# Minibinder mutations against a BadM/Rrf2 family regulator

The target is a BadM/Rrf2 family transcriptional regulator from Candidatus Coatesbacteria.

Target sequence: MHVSTRSEYGCRAMLELARNHGRGRLSADEISNRQEIPERYLEQILLSLRRAGFIHSRRGPGGGYTLVRQPEEVNVADVIRTLDGHLAPVACASETAYQACTREDTCGLRWLWQTVRQDLASRLESTTFADLLKRETG

Starting binder sequence: GLEARYRRLMRRARRRPLLGLFLETVYEFFQRELAEAAGDPDRVRRLERAFRHFLDAAEANLDQ

Backbone model:
Amino acid sequence: MHVSTRSEYGCRAMLELARNHGRGRLSADEISNRQEIPERYLEQILLSLRRAGFIHSRRGPGGGYTLVRQPEEVNVADVIRTLDGHLAPVACASETAYQACTREDTCGLRWLWQTVRQDLASRLESTTFADLLKRETG
Amino acid sequence: GLEARYRRLMRRARRRPLLGLFLETVYEFFQRELAEAAGDPDRVRRLERAFRHFLDAAEANLDQ
């Protein structure tokens, strides 16, 4: 199984902005510290998210970042596609790694991992950042 | 067992929302398949082996 570092950090950044939604702006330093994201990765991620229209930024005192839309309007799959260019590589990488390790029981295990990959894609499409916040309190 | 290992990995993944979603999705899938495999020991063994390999890969990802 392979989870992109860029997408994982991007989801952490979006999750922190979702948590702060309606409470003003967060600086890059605040996001980096709260979510333990290395600052150089975070700068690139925030740039990509801003260019894609997921977040706004404002300069100066009291500046920082906010979500453009409500947390319940942004799904995880859209963020992954923005940061990685497509959704399939995460699932495909996981499927490929398992096939290399298991060595084959070929047809029985292959359909299993293909089905799990479909479940993962469906879950990512249907999970919003509001949903992720609820999982933290749960 | 595998369930206890899964729970431990989920606790380790608390700050990794994507990995947590992946772990949960795969666990729910295997629980469903194991329930359908009740009474078929060969299918249960194959499913548990596949799930163990998945947990190994998730743990390796957490160790990075």
């Amino acid at each position: 199984m392979h989870v992109s570092t860029r997408s994982e950090y991007g989801c952490r950044a979006m999750l922190e902005l979702a948590r702060n939604h309606g409470r003003g702006r967060l600086s890059a330093d605040e996001i980096s510290n709260r979510q333990e994201i290395p600052e150089r990765y975070l700068e690139q991620i925030l740039l990509s998210l801003r260019r894609a229209g997921f977040i706004h930024s404002r300069r100066g005192p009291g500046g920082g970042y906010t979500l453009v839309r409500q947390p319940e309007e942004v799904n995880v799959a859209d963020v992954i596609r923005t940061l990685d260019g497509h959704l399939a590589p995460v699932a495909c990488a996981s499927e490929t790694a398992y096939q290399a390790c298991t060595r084959e029981d070929t047809c029985g295990l292959r359909w299993l991992w293909q089905t799990v990959r479909q479940d993962l894609a469906s879950r990512l499409e249907s999970t919003t950042f509001a949903d992720l916040l609820k999982r933290e309190t749960g | 067992g595998l369930e206890a290992r899964y729970r431990r990995l989920m606790r380790r993944a608390r700050r990794r929302p994507l990995l947590g979603l992946f772990l949960e999705t795969v666990y729910e899938f295997f629980q469903r398949e194991l329930a359908e495999a009740a009474g078929d020991p060969d299918r249960v063994r194959r499913l548990e082996r596949a799930f163990r390999h998945f947990l190994d890969a998730a743990e390796a990802n957490l160790d990075q």

All structures and binding outcomes here are computed predictions, and none comes from an assay.

## 1. L18Q, L21N, R49T

For the L18Q, L21N, R49T variant, predicted affinity falls far below that of the starting design. Binder L18 originally nestles among target V3, S7, E8, C11 and I80, while binder L21 rests against target R123, T127 and L132. Binder R49 has no lasting contact. The variant cannot be placed reliably, so its contacts are unknown. Making both helix 2 leucines polar probably removes important hydrophobic burial. The start remains the working design.

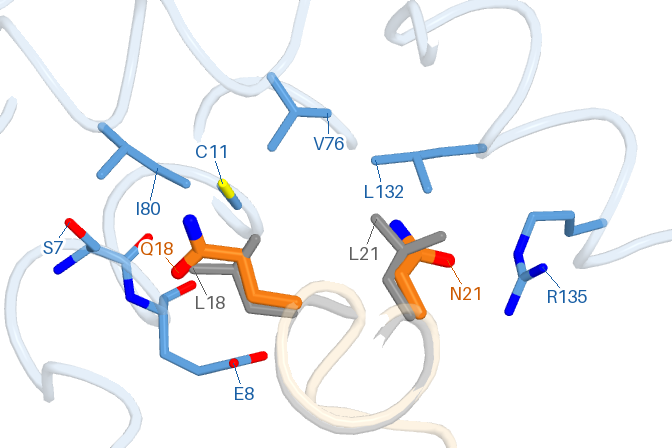
L18Q and L21N overlaid on the earlier pose near target C11, I80 and L132, with old side chains gray, new ones orange and target residues blue. In every panel, a dashed line is a polar contact in that particular model; the description keeps to bonds found in a majority of the models.

## 2. R16E, L19P, A50I

Here R16E, L19P and A50I keep predicted binding about steady. Binder loop position 16 trades a salt bridge with target E8 for one with target R12, but either charge has a like-charged neighbor. Binder P19 gives up leucine's contact with target M1, while I50, in binder helix 3, settles against target G108 and L112. Gains and losses may cancel, and the mutations are not kept.

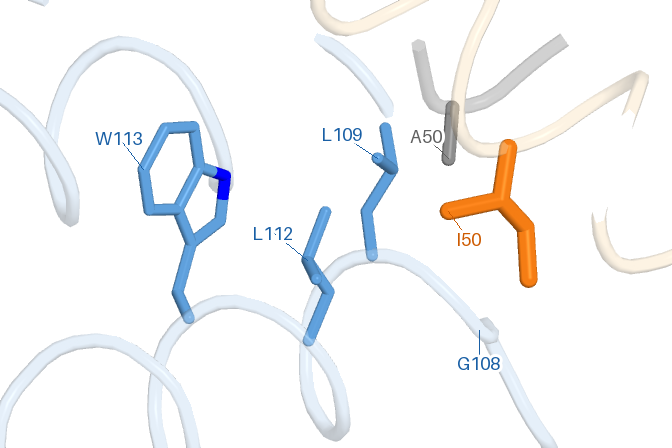
A50I beside target G108, L109, L112 and W113.

## 3. R16K, L21I, R32H

When R16K, L21I and R32H are introduced, the modelled complex is about as tight as before. Binder K16 still touches target E8 but forms no salt bridge, and binder H32 loses the bridge to target D119. Binder I21 keeps target R123 and exchanges T127 and L132 for L124. Neither bridge appears essential, though compensation is possible. The working design is unchanged.

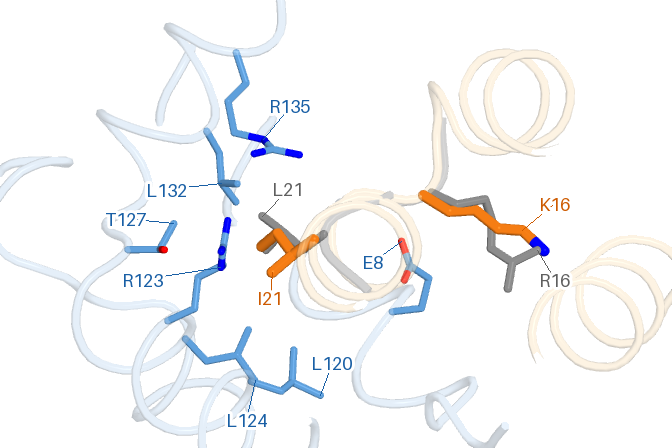
L21I and R16K with target E8, R123, L124, T127 and L132.

## 4. L18K, L21Q, N61W

If L18K, L21Q and N61W are made, the binder is expected to bind far worse. No dependable binding mode emerges. Binder N61 only grazes target M1, H2 and V3 beforehand, so suspicion falls mainly on the lost leucines, as in design 1. Lysine would bring a charge beside target V3, C11 and I80, although the bulky tryptophan could also contribute. The variant is dropped.

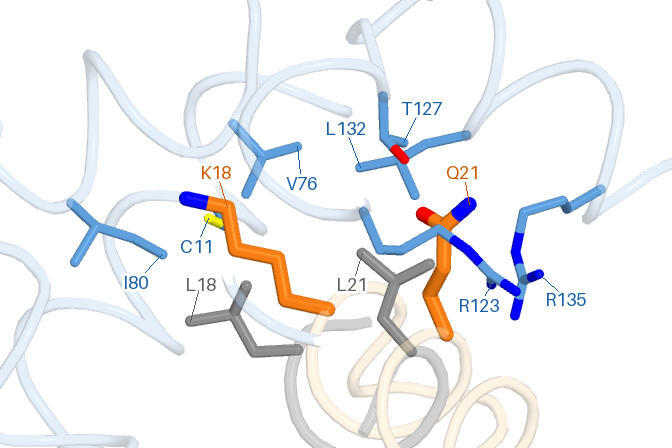
L18K and L21Q overlaid on the earlier pose near target C11, I80, R123 and L132.

## 5. R16H, L21I, F29V

Entry — R16H, L21I and F29V: a predicted improvement on the working design. Binder H16 stays against target E8 and hydrogen-bonds to target R12, plausibly easing the repulsion between arginines. Binder I21 lies against target R123, L124 and L132. The smaller binder V29 keeps target T115 and V116 and swaps L112 for D119, while binder V26 now reaches target W113 and V116.

L21I also appears in the level design 3, which hints that the other mutations matter more, but none is isolated. All three enter the working design.

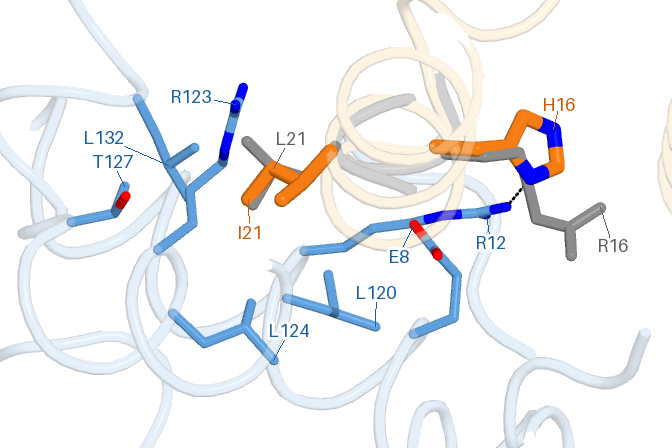
L21I and R16H with target E8, R12, R123, L124 and L132.

## 6. E33F

For the E33F variant, computed affinity rises relative to the working design. In binder helix 2, E33 already lies against target W111 and L112, a greasy setting for a carboxylate. Phenylalanine keeps those partners and adds target T115. Its broad, uncharged ring probably suits this surface better, even though binder T25 loses a hydrogen bond to target R123. E33F is carried forward.

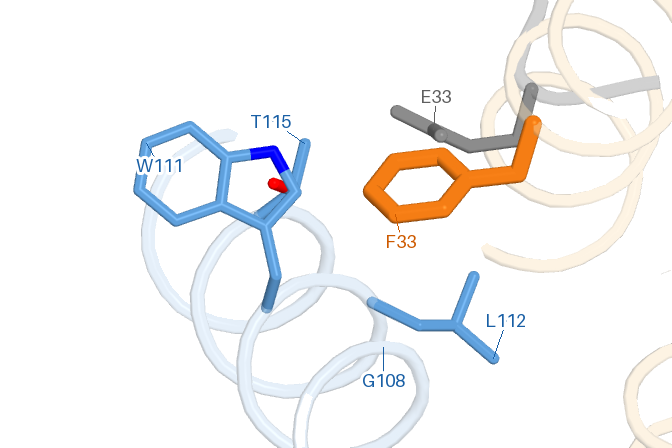
E33F beside target G108, W111, L112 and T115.

## 7. I21Y, A50F, A57Y

Here I21Y, A50F and A57Y lower predicted binding. Binder Y21 keeps target R123, leaves L124 and reaches T127, L132 and R135. Binder F50 presses on target L109, L112 and W113, which alanine only skims, and binder Y57 remains peripheral. Binder L19 loses target V3. The added contacts do not explain the decline, though fitting three large rings may impose strain. None is kept.

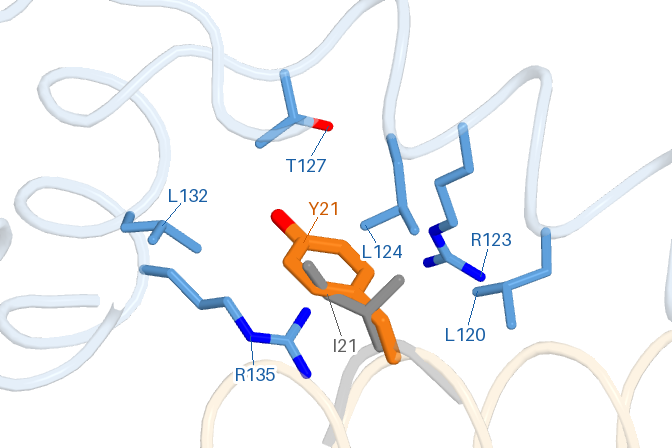
I21Y among target R123, L124, T127, L132 and R135.

## 8. V26T

When V26T is introduced, the predicted strength of the complex is essentially no different. Threonine has nearly valine's branched shape and touches the same target residues, W113 and V116, so a hydroxyl seems tolerable here. Binder T25 regains its hydrogen bond to target R123 without evident benefit. The working design retains valine.

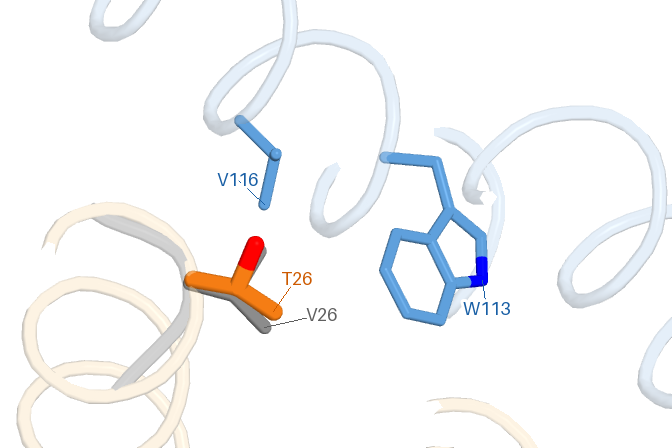
V26T beside target W113 and V116.

## 9. F33L

If F33L is made, the binder is predicted to bind far worse. Leucine still meets target W111 and L112 but no longer reaches T115. The drop is large for such a modest change in contacts, which suggests that hydrophobicity alone is insufficient and that the ring's reach or flat face matters. The binder keeps F33.

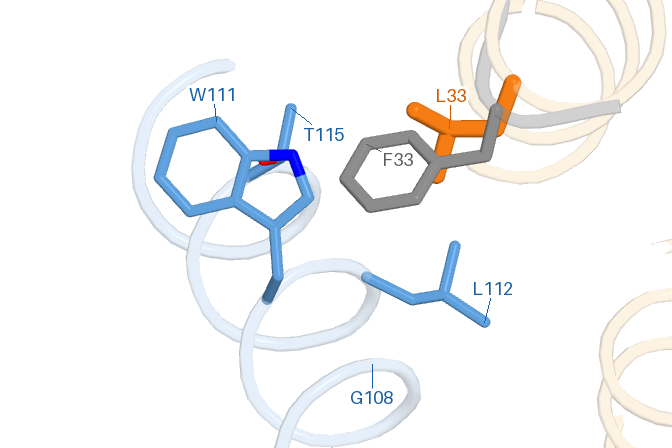
F33L beside target G108, W111, L112 and T115.

## 10. L18D, E24D, R32M

Entry — L18D, E24D and R32M: a large predicted regression from the working design. The variant has no trustworthy placement on the target. Aspartate would put a charge into the pocket that binder L18 fills, close to the acidic target E8. Shortening binder E24 may disturb its salt bridges to target R123 and R135, and methionine cannot replace the bridge to target D119.

The variant is discarded. It shares a polar or charged binder position 18 with designs 1 and 4, making that the likeliest cause, though not an isolated one.

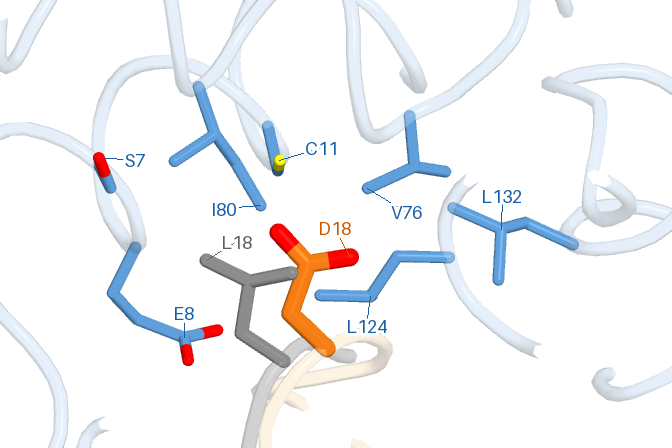
L18D overlaid on the earlier pose near target S7, E8, C11 and I80.

## 11. F33Q

For the F33Q variant, predicted affinity falls relative to the working design. Glutamine holds on to target W111 but loses L112 and T115, again pointing to the value of the ring. The penalty is smaller than with leucine, an order the contacts do not explain. Phenylalanine stays.

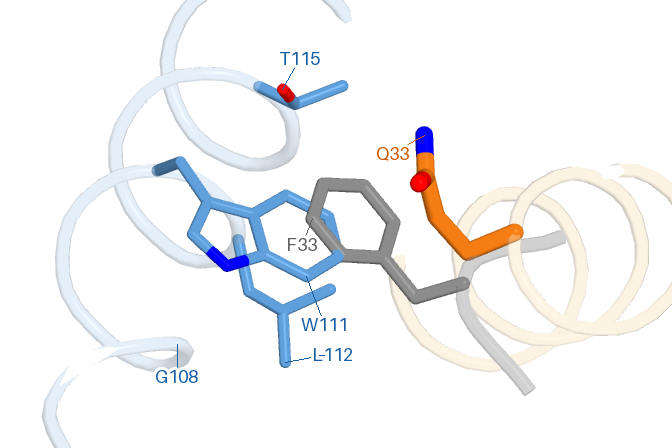
F33Q beside target G108, W111, L112 and T115.

## 12. V29P, A50R, N61I

Here V29P, A50R and N61I sharply lower modelled binding. Binder P29 touches target L112 and T115, giving up V116 and D119, and binder R32 loses its salt bridge to target D119. Proline lacks a backbone amide hydrogen and may distort the middle of helix 2. Binder R50 also brings a charge against target W113, and binder I61 meets target M1, so proline cannot take sole blame. The working design stands.

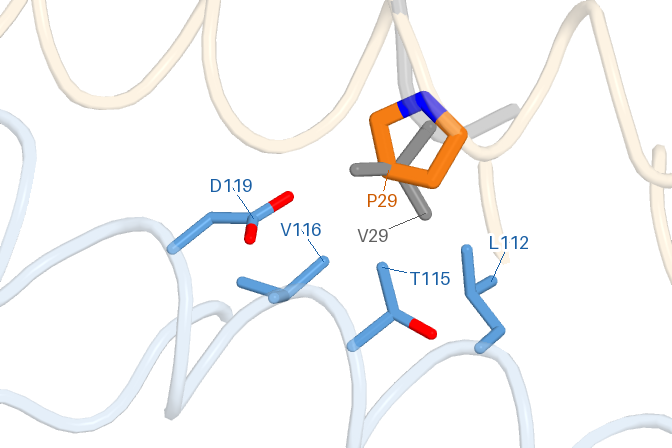
V29P with target L112, T115, V116 and D119.

## 13. R14Q

When R14Q is introduced, the complex is predicted to be about equally tight. R14, in the binder's loop, only brushes target E136, and glutamine finds no persistent partner. This side chain seems to contribute little to the interface, and the mutation is not adopted.

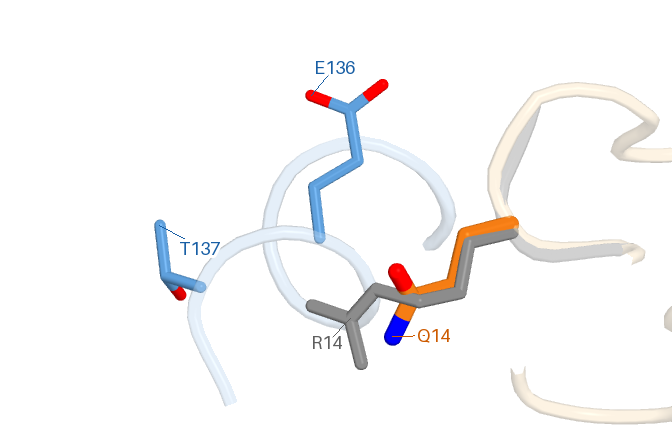
R14Q near target E136 and T137.

## 14. F22L, V26T, N61Q

If F22L, V26T and N61Q are made, the binder is expected to bind better. Binder F22 touches target V3, V90 and L120, whereas leucine concentrates on the target's N-terminal M1, H2 and V3. Binder Q61, a methylene longer than asparagine, turns a glancing contact into packing against target V3 and a hydrogen bond to its backbone. Binder T26 keeps target W113 and V116.

Since V26T alone is neutral in design 8, the gain plausibly comes from a better fit around the target's N terminus, though F22L and N61Q cannot be separated. All three join the working design.

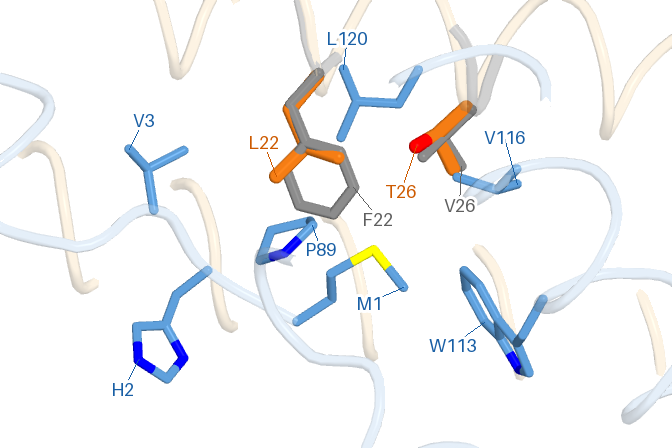
F22L and V26T with target M1, H2, V3, W113 and V116.

## 15. R15K

Entry — R15K: no appreciable predicted change from the working design. Lysine preserves the binder loop's backbone hydrogen bond to target R12, but loses arginine's salt bridge to target E36 and hydrogen bond to the backbone of target R34. Such polar links may yield little net benefit because water competes for them. The binder retains R15.

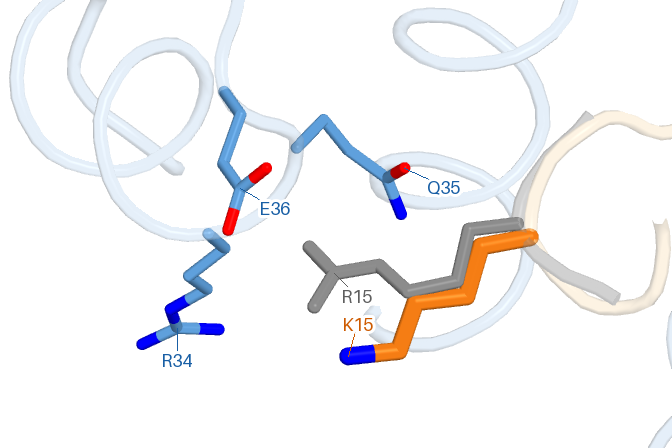
R15K beside target R34, Q35 and E36.

## 16. L18F

For the L18F variant, computed affinity stays about level. Phenylalanine keeps target V3, S7, E8 and I80, along with the backbone hydrogen bond to E8, and exchanges target C11 for L124. The pocket apparently accepts a larger nonpolar group without rewarding it. Leucine remains in the working design.

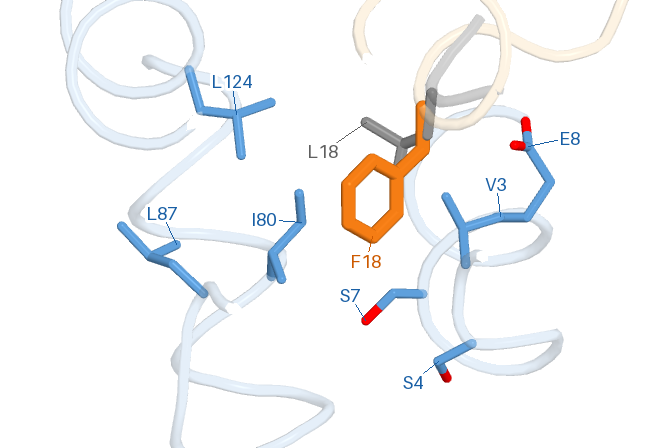
L18F among target V3, S7, E8, I80 and L124.

## 17. P17L, L19Y, F54M

Here P17L, L19Y and F54M greatly lower predicted binding. Binder L17 extends beyond target L132 to C11, R12 and L15, while binder Y19 and M54 each add target M1. However, binder H16 loses its hydrogen bond to target R12, binder T26 leaves target W113, and binder Q61 stops packing against target V3. Removing proline at the start of helix 2, or crowding the target's N terminus, may shift the fit, but the cause is unresolved. The mutations are set aside.

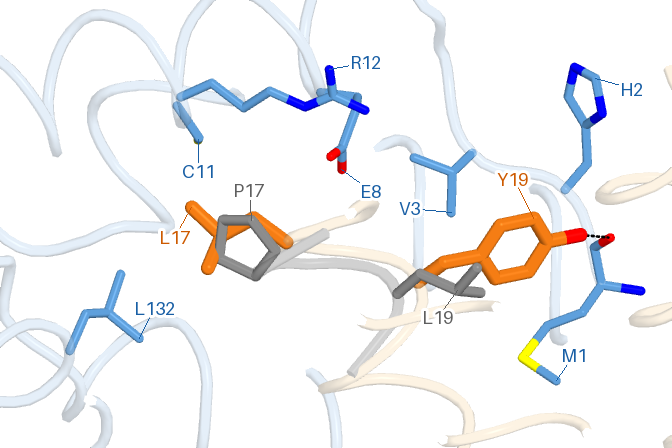
P17L and L19Y with target M1, V3, E8, C11, R12 and L132.

## 18. L18F, V29Y, F33E

When L18F, V29Y and F33E are introduced, the modelled complex is far weaker. Binder F18 repeats its contacts from the neutral design 16. Binder Y29 adds target L112, while binder T26 loses target V116. Binder E33 returns a charge to target W111 and L112 and gives up T115. Reversing the gain of design 6 probably accounts for some of the loss, and tyrosine's bulk may add to it. The working design is unchanged.

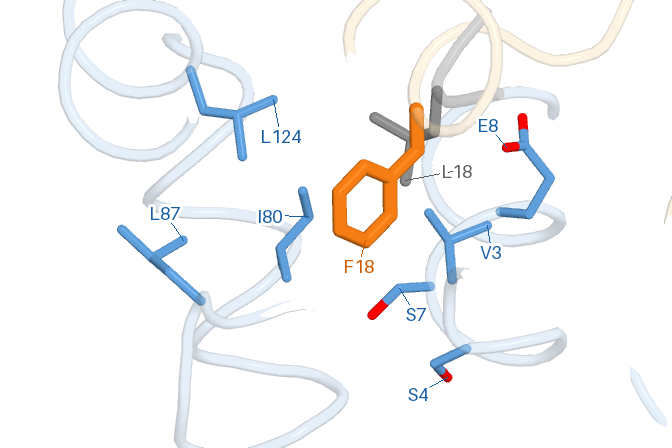
L18F with target V3, S7, E8, I80 and L124.

## Final design and what the predictions favor

The best overall is design 14, which carries R16H, L21I, F22L, V26T, F29V, E33F and N61Q. It is predicted to bind far better than the start, with a confidently modelled interface.

Final binder sequence: GLEARYRRLMRRARRHPLLGILLETTYEVFQRFLAEAAGDPDRVRRLERAFRHFLDAAEAQLDQ

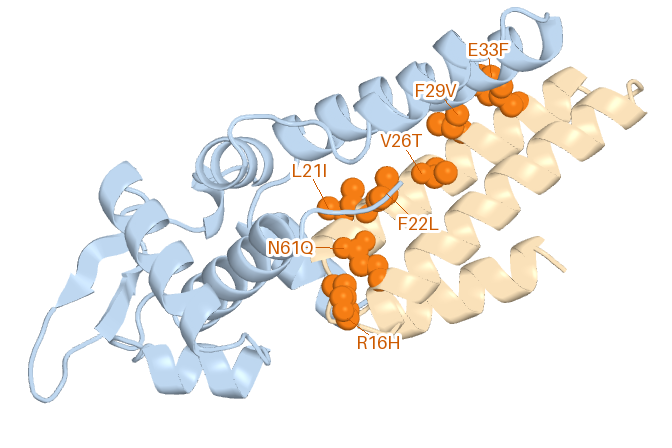
The whole final complex, with the target pale blue, the binder pale orange and side chains that differ from the start as orange spheres.

The predictions favor an interface carried by binder helix 2. Position 18 suits leucine or phenylalanine in the pocket by target V3 and I80. Position 33 prefers phenylalanine against target W111, L112 and T115, and gives the only gain traced to a single mutation. Between them, moderately sized side chains do well in combination: binder I21 by target L124, binder L22 by the target's N terminus, and binder V29 with valine or threonine at 26 by target V116.

Around this core, the favored design pairs binder H16 with target R12 and binder Q61 with the backbone of target V3. Binder E24 and E28 form salt bridges with target R123, though their individual worth is untested. Binder positions 14 and 15 tolerate the polar replacements tried.

The predictions argue against polar or charged residues at binder position 18 and against giving up the ring at 33. On the weaker evidence of combined mutations, they also discourage proline in the middle of helix 2, enlarging binder positions 17 and 19 together, and adding several bulky aromatics just to gain contacts.